# Designing a minibinder against a MoaF-like protein

The target was a MoaF-like domain-containing protein from Bacteroidota.

Target sequence: MMKIGVLCAMLPMAMFSCSQKQDSTTGAVSKEVKAPTDSVSEIIGKKGILTYPDFTAYMTYESENRLHWKTVTKEGKVAEGEETVSYKRINDHIFFLSWIESDGFTVSQVIDVLNGKVEAFLSFEDPQQANGKRNFVATAATFKFEE

Starting binder sequence: SEERRREAEEFLREIEEELRRRAPGWSPEQKEQVLDLARRFAPRVKNGEMSLPTLVRIFPVLLQQAAQ

Computed backbone of the complex, before any changes:
Amino acid sequence: MMKIGVLCAMLPMAMFSCSQKQDSTTGAVSKEVKAPTDSVSEIIGKKGILTYPDFTAYMTYESENRLHWKTVTKEGKVAEGEETVSYKRINDHIFFLSWIESDGFTVSQVIDVLNGKVEAFLSFEDPQQANGKRNFVATAATFKFEE
Amino acid sequence: SEERRREAEEFLREIEEELRRRAPGWSPEQKEQVLDLARRFAPRVKNGEMSLPTLVRIFPVLLQQAAQ
């Protein structure tokens, strides 16, 4: 059961976050540590922290066909599940994962562990879509390994 | 089930209360858009067609898209 305080905190942020991020500083890019380009990343057997704008997902990549997810909102509301996953390595640092949850909610993610970025495509049934079409939202997260 | 009905009703109440108390800068149109979205999806949670965790994950993005 979702706690009331958690949902309330998310709503104001979503409405006020519609503005574009703007940063006129191009030459002052933050110094971030980048992995050597000759390394090969692995995610299987590891845990990841995916930080979305309105919640954090803690992923355990159990095998090439199983994962566990746990989401925590800013107010501490927790949900979790275990899924059969379609796993594909794209290259040394990028992975494409997809799964379907018990309610039909479908998640596809491209995870770039080198640059710490996730692009997610989330698909669901929507009564207002014509001809039985599903709707979707696209969102992004940062990624880092959890030790 | 009774739990899913309760979850859907609580979701709607939380949205309505948040709009009343914590969004003083929103236009009536923005508030109605939020309510329309909540009313579109809350019945699906009640009917077991969408889990509450699914709704929680998609709702903020749906709101952001509607505010454009």

All structures and binding effects here are predictions, and experiments might show something different.

## Helix 3 and the hydrophobic patch

The first trial was F11Q+E18L+I58V. Of these binder residues, only I58 in helix 3 had steady contacts, resting against the target's F105, F124 and V137. The set was predicted to be detrimental to binding relative to the starting design. In a shifted pose, V58 kept all those partners and added target L122, while L18 reached target E75. The contacts did not explain the decline. The starting design remained the incumbent, the best so far and the base for the next trial.

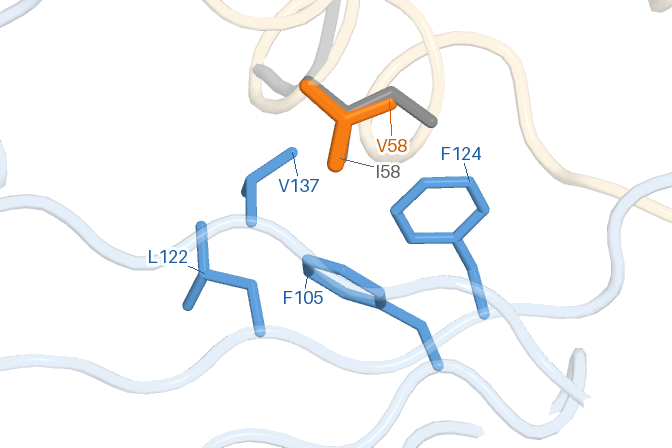
I58V beside target F105, L122, F124 and V137, with the old side chain gray, the new one orange and target residues blue. In every panel, a dashed line is a polar contact in that particular model; the text counts only contacts that most of the models share.

Next came E7M+E14A+I58T+L62R. Binder E7 and E14 had no lasting partners, while L62 shared target F124 and V137 with I58. The prediction placed this variant far below the incumbent. No reliable bound arrangement emerged. Putting a hydroxyl and a charge against a hydrophobic patch was a plausible cause, since both are costly to remove from water.

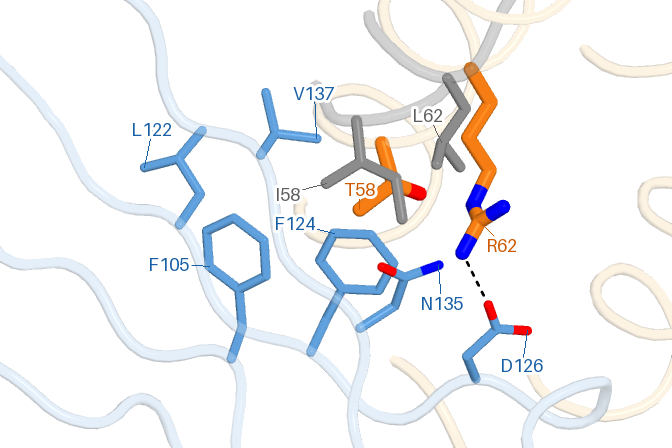
I58T and L62R with target residues including F105, F124 and V137.

In E3R+Q64S+Q65A, only binder Q65 had been touching the target, grazing its F136, V137 and A138. This mutant was expected to bind far less avidly than the incumbent. None of the new residues made steady contact, and the pose moved, separating binder M50 from target F124. That loss may have contributed, but it could not be traced to one substitution.

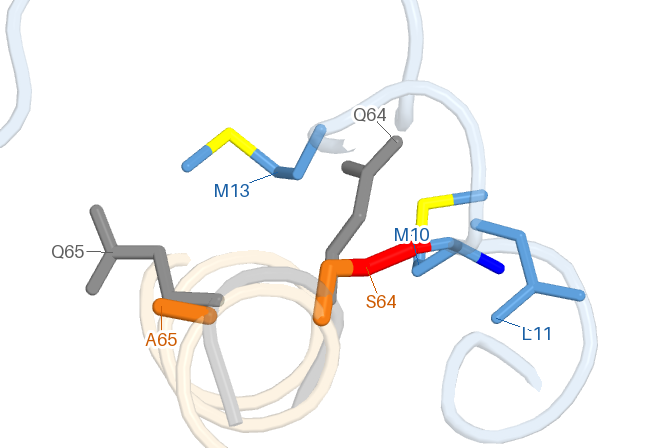
Q64S and Q65A with target M10, L11 and M13, the old binder overlaid on the new pose.

## Around target E125 and the neighboring strands

R44L+V61A+Q64S changed binder R44 in helix 2, which formed a salt bridge with target E125 and lay against P127. Binder V61 touched target V137, and Q64 had no steady partner. Honestly, this mutant looked like an improvement in the model.

L44 lay against target E125 and P127, and A61 still reached V137. As the pose shifted, helix 1 met target K3 and L7, binder I58 left target V137, and binder E49 approached the similarly charged target E125. Nonpolar packing may have made up for the lost salt bridge. All three substitutions were carried forward.

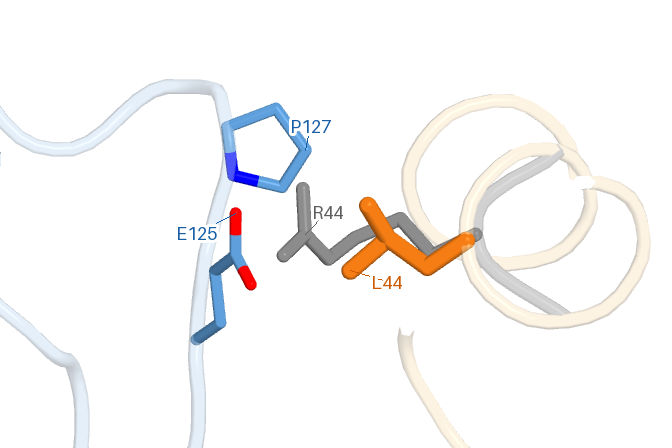
R44L beside target E125 and P127.

I15F+E49R+P60A altered that loop glutamate, along with binder I15, which brushed target V6, and P60, which rested on target D54. Here predicted binding fell sharply. The binder took a different pose, with R49 bridging to target E101 among F55, W69, F105 and L122, while binder F15 and A60 made no steady contact. The new arginine may have competed for the site that binder R57 had occupied.

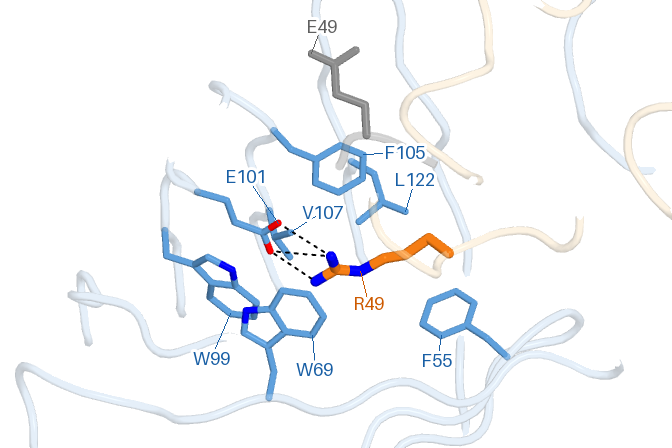
E49R with target residues including F55, W69, E101 and F105, the old binder overlaid on the new pose.

The next trial was F11M+L19Y+T54V+L62N. Binder F11 had no steady partner, L19 touched target L7, T54 hydrogen-bonded to target D103 while touching F105, and L62 covered target F124 and V137. For this set, computed binding was much lower. The model found no dependable pose. Valine cannot make threonine's side-chain hydrogen bond, and asparagine suits a greasy surface poorly, so either could have hurt.

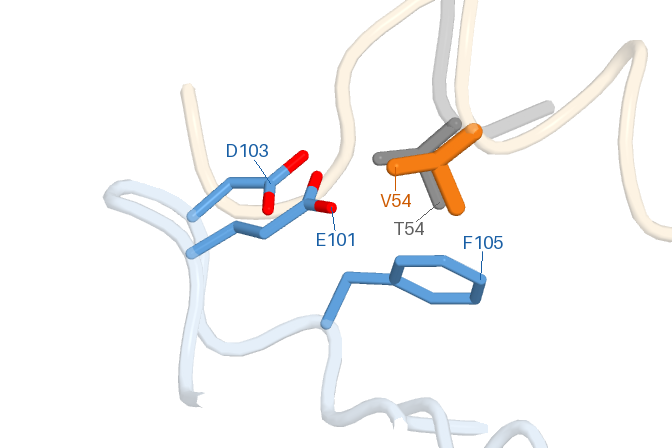
T54V beside target E101, D103 and F105.

E10I+E14A+L52A involved lighter contacts: binder E10 grazed target M1, E14 leaned on target K3, and L52 brushed target K77. The combination was likely detrimental to binding, by prediction. None of the replacements held a contact, and binder L63 lost target M10. Several small losses may have added up.

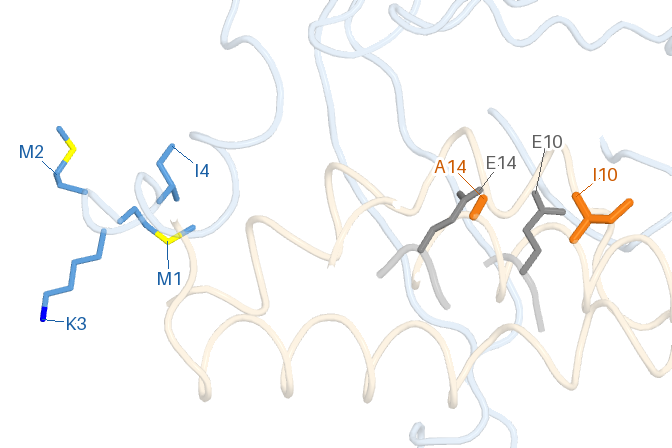
E14A and E10I with target M1, M2, K3 and I4.

E14A+E49N+M50E combined the same change opposite target K3 with two in the binder's loop, where E49 sat near target E125 and M50 lay on target F124. Modelling put it well below the incumbent. It gave no trustworthy pose to inspect. One possibility is that E50 both gave up a hydrophobic contact and brought negative charge close to target D103 and E125.

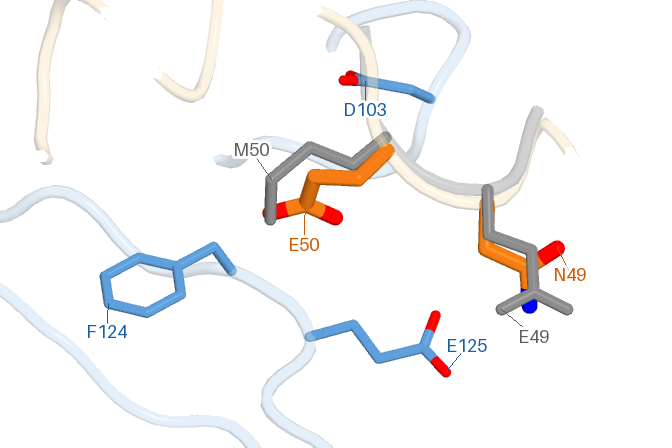
M50E and E49N beside target D103, F124 and E125.

In F41L+E49R+L62V, the glutamate near target E125 changed alongside two hydrophobic residues. Binder F41 had covered target F124, D126 and P127, and L62 had touched target F124 and V137. The mutant was predicted to bind much more avidly than the incumbent.

This time R49 formed a salt bridge with target E125. L41 kept only target F124, and V62 just grazed V137. In the shifted pose, helix 1 left target K3 and L7 and gained salt bridges from binder E14 to target K77 and from binder R22 to target D54. Turning repulsion into attraction probably helped, but the earlier E49R result suggested that any benefit depended on the accompanying substitutions. This became the incumbent.

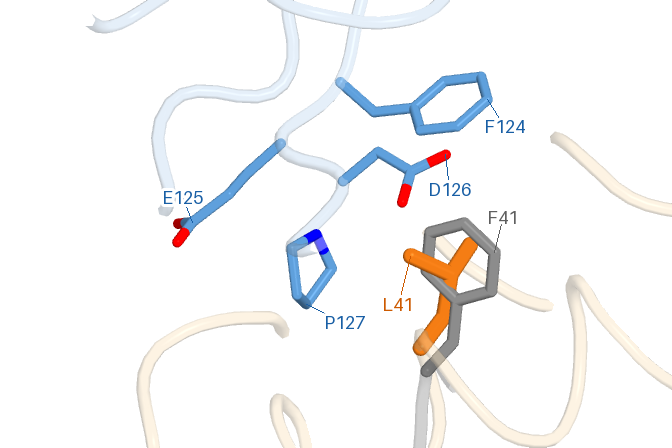
F41L beside target F124, E125, D126 and P127.

## The aromatic site and the target's D54 loop

R22Y+R57L+Q65L replaced both binder R22, the partner of target D54, and R57, which bridged to target E101 amid F55, W69, T71 and F105. Binder Q65 only skimmed target V137. Frankly, the prediction looked like a large step backward. No convincing pose was found, perhaps because two salt bridges went at once. Leucine can lie against aromatic rings as arginine does, but it cannot pair with a glutamate.

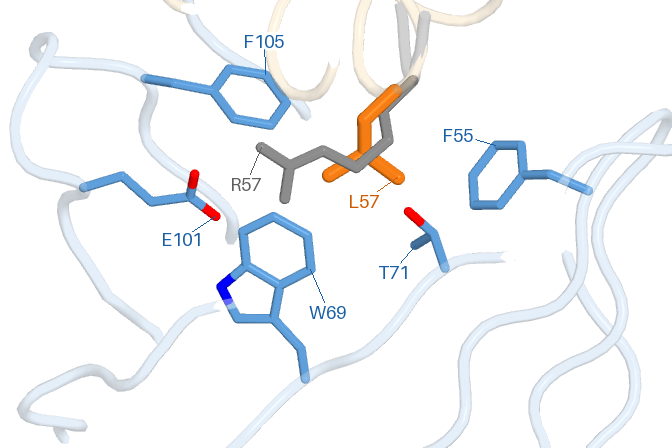
R57L with target F55, W69, T71, E101 and F105, the variant overlaid on the earlier design's pose.

P24G+R49K+Q65A followed. Binder P24 had no steady contact, R49 paired with target E125, and Q65 brushed target V137. Here the substitutions greatly lowered modelled binding. K49 kept the salt bridge, but the pose moved. Binder R22 lost target D54, and L41 left target F124 as binder M50 and V62 settled onto it. A flexible glycine may have loosened helix 1, though this trial did not isolate that effect.

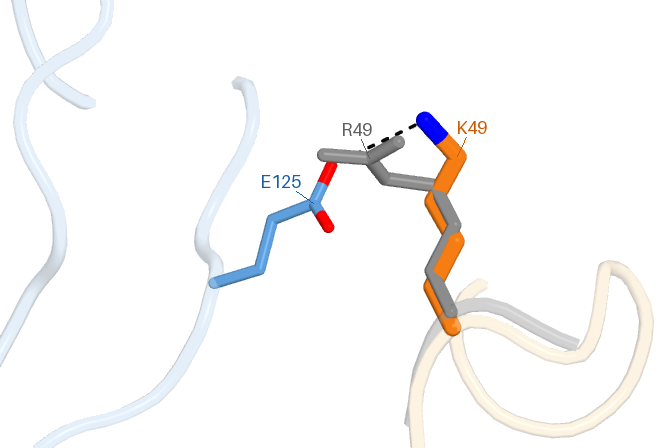
R49K beside target E125, the old binder overlaid on the new pose.

In K31R+P43E+P60A+Q65A, binder K31 and P43 in helix 2 had no regular partners, P60 rested on target D54 and F55, and Q65 skimmed target V137. For this combination, predicted binding was higher.

A60 kept target F55, and A65 lightly touched target V137, A138 and T139. The pose adjusted, bringing binder R40 onto target P127 and V56 onto target K77, while R57 left target F55 and T71. Proline lacks the backbone hydrogen that helices use for bonding, so removing two may have steadied the binder. All four substitutions were kept.

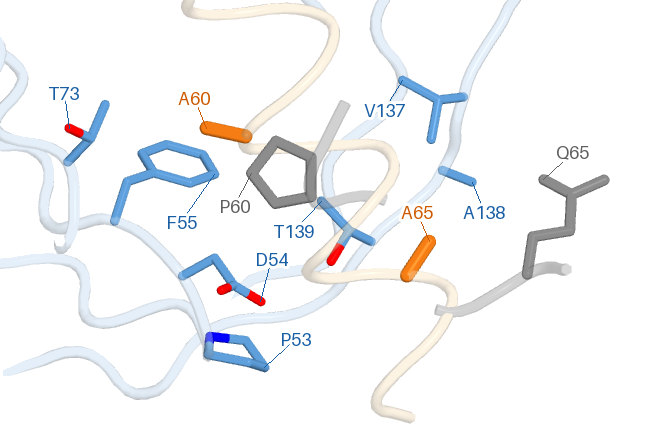
P60A and Q65A with target residues including D54, F55, V137 and T139.

Next was E18D+M50I+R57K+S64E. Binder E18 sat near target E75, and M50 grazed target D103, F124 and E125. R57 engaged target W69, E101 and F105, while S64 touched target P53 and hydrogen-bonded to D54. The calculation ranked the variant below the incumbent. K57 preserved the salt bridge and aromatic contacts, I50 met target D103, and D18 had no steady partner. E64 kept target P53 but lost the bonds to D54, which may explain part of the drop.

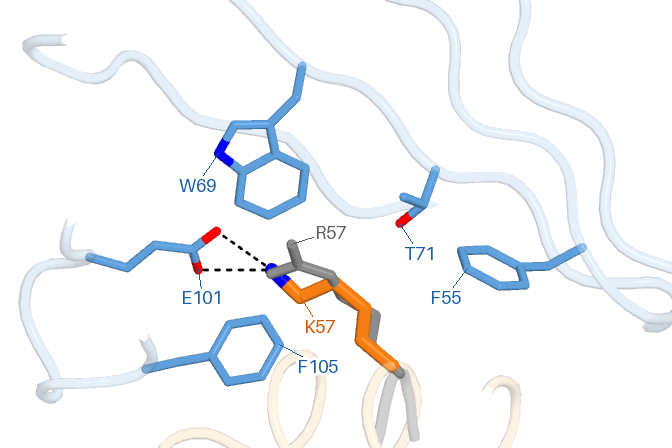
R57K with target F55, W69, T71, E101 and F105, the old binder overlaid on the new pose.

## The ends of helix 3 and the face of helix 2

M50I+T54V+L63I changed the binder's lightly engaged M50, its T54, which hydrogen-bonded to target D103 and touched F105, and its L63, which rested on target D54. Relative to the incumbent, the set was predicted to harm binding. I63 kept its partner and I50 brushed target D103, but V54 retained only F105. Binder S51 also lost a hydrogen bond to target D103, and S64 lost one to target D54. The thinner polar network was a likely cause.

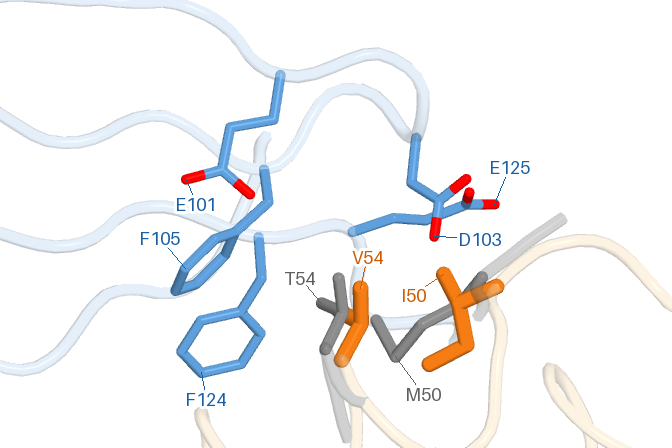
T54V and M50I with target residues including D103, F105 and F124.

In P53F+A65E+A67S, the binder's P53 had grazed target A79, A65 had skimmed target V137 through T139, and A67 had rested on the target's own P53. This mutant was expected to bind less avidly than the incumbent. F53 settled on target A79 and E65 hydrogen-bonded to target T139, but binder S67 and Q68 came off target P53. Binder V56 and L63 also lost target K77 and D54, respectively. The bulkier residues may have nudged the helix out of place.

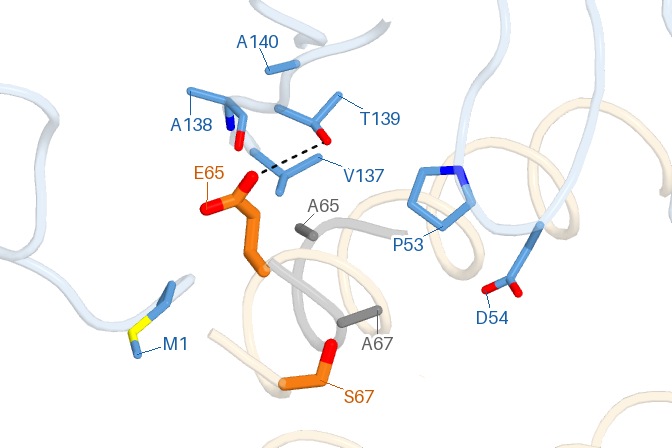
A65E and A67S with target residues including P53, A138 and T139.

R22E+R40E+P53L reversed the charges of binder R22, paired with target D54, and R40, paired with target D126 beside P127 and Q128. It also replaced the binder proline near target A79. In the model, this honestly looked like a major step backward. L53 rested on target A79 and E40 hydrogen-bonded to target Q128, but both salt bridges vanished, and E22 faced the negative target D54. Charge mismatch was the probable reason.

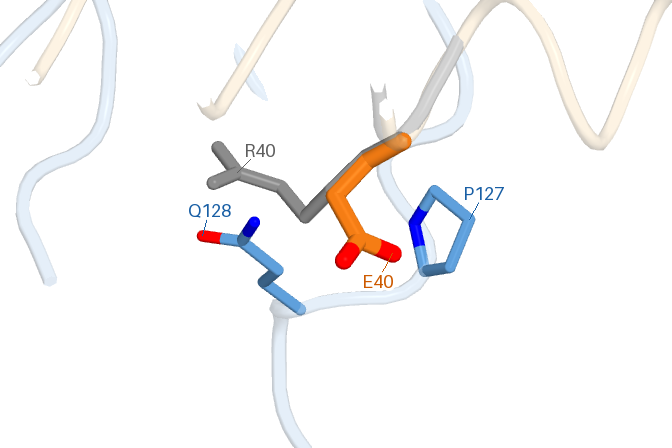
R40E beside target P127 and Q128, the old binder overlaid on the new pose.

L41Q+R57P+A67E+Q68H replaced binder L41 on target F124, R57 at target W69, E101 and F105, and A67 on target P53. Binder Q68 had touched target P53 and hydrogen-bonded to T139 and A140. For this variant, computed binding was far lower. In a shifted pose, Q41 kept target F124 and bonded to the backbone of E125. P57 touched target F55 and F105 without a salt bridge, and binder E67 and H68 had no steady contacts. The proline may also have bent helix 3.

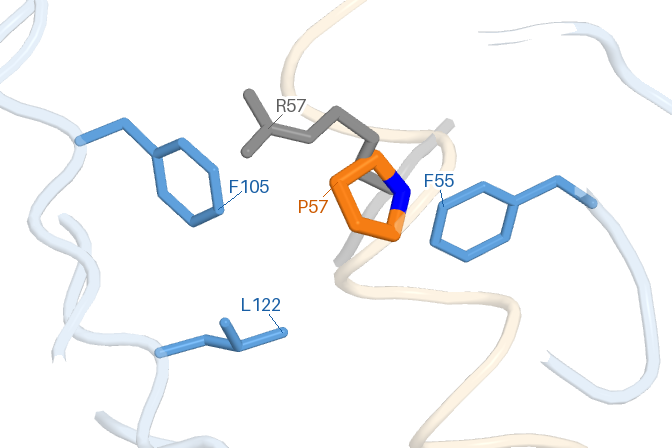
R57P with target F55, F105 and L122, the old binder overlaid on the new pose.

## What this target wants from a binder

The best design carried K31R+F41L+P43E+R44L+E49R+P60A+V61A+L62V+Q64S+Q65A. It was predicted to bind far better than the start, with a confidently modelled interface.

Final sequence: SEERRREAEEFLREIEEELRRRAPGWSPEQREQVLDLARRLAELVKNGRMSLPTLVRIFAAVLSAAAQ

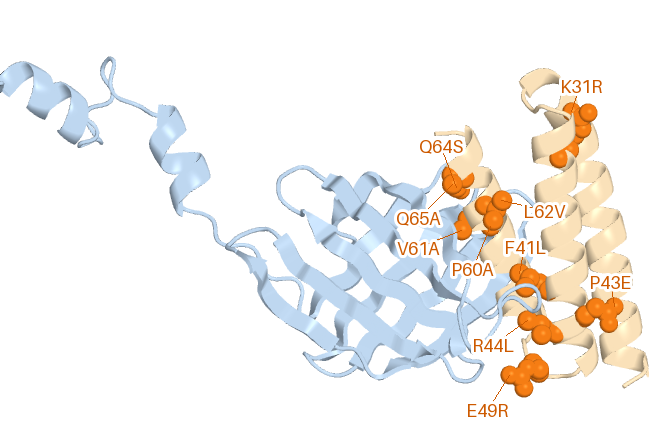
The whole final complex, with the target pale blue, the binder pale orange and side chains that differ from the start as orange spheres.

Because substitutions always came in groups, the preferences at individual positions are inferences. The predictions favored a nonpolar center, with binder L37, L41, I58, A61 and V62 covering target F105, F124 and V137, and L44 lying on target P127. Around it they favored binder arginines facing target acids: R22 with D54, R40 with D126, R49 with E125 and R57 with E101. Binder E14 supplied the opposite charge for target K77.

They also favored small hydroxyl side chains, with binder S51 and T54 at target D103 and S64 at target D54. Alanines at binder positions 60, 65 and 67 suited the rest of helix 3, while Q68 hydrogen-bonded to target T139 and A140.

The predictions disfavored designs with polar or charged residues at binder positions 58 and 62, acids at 22, 40 or 50, valine at 54, or glutamate at 64, 65 or 67. Every design that replaced R57 also fared worse, even with lysine in its place.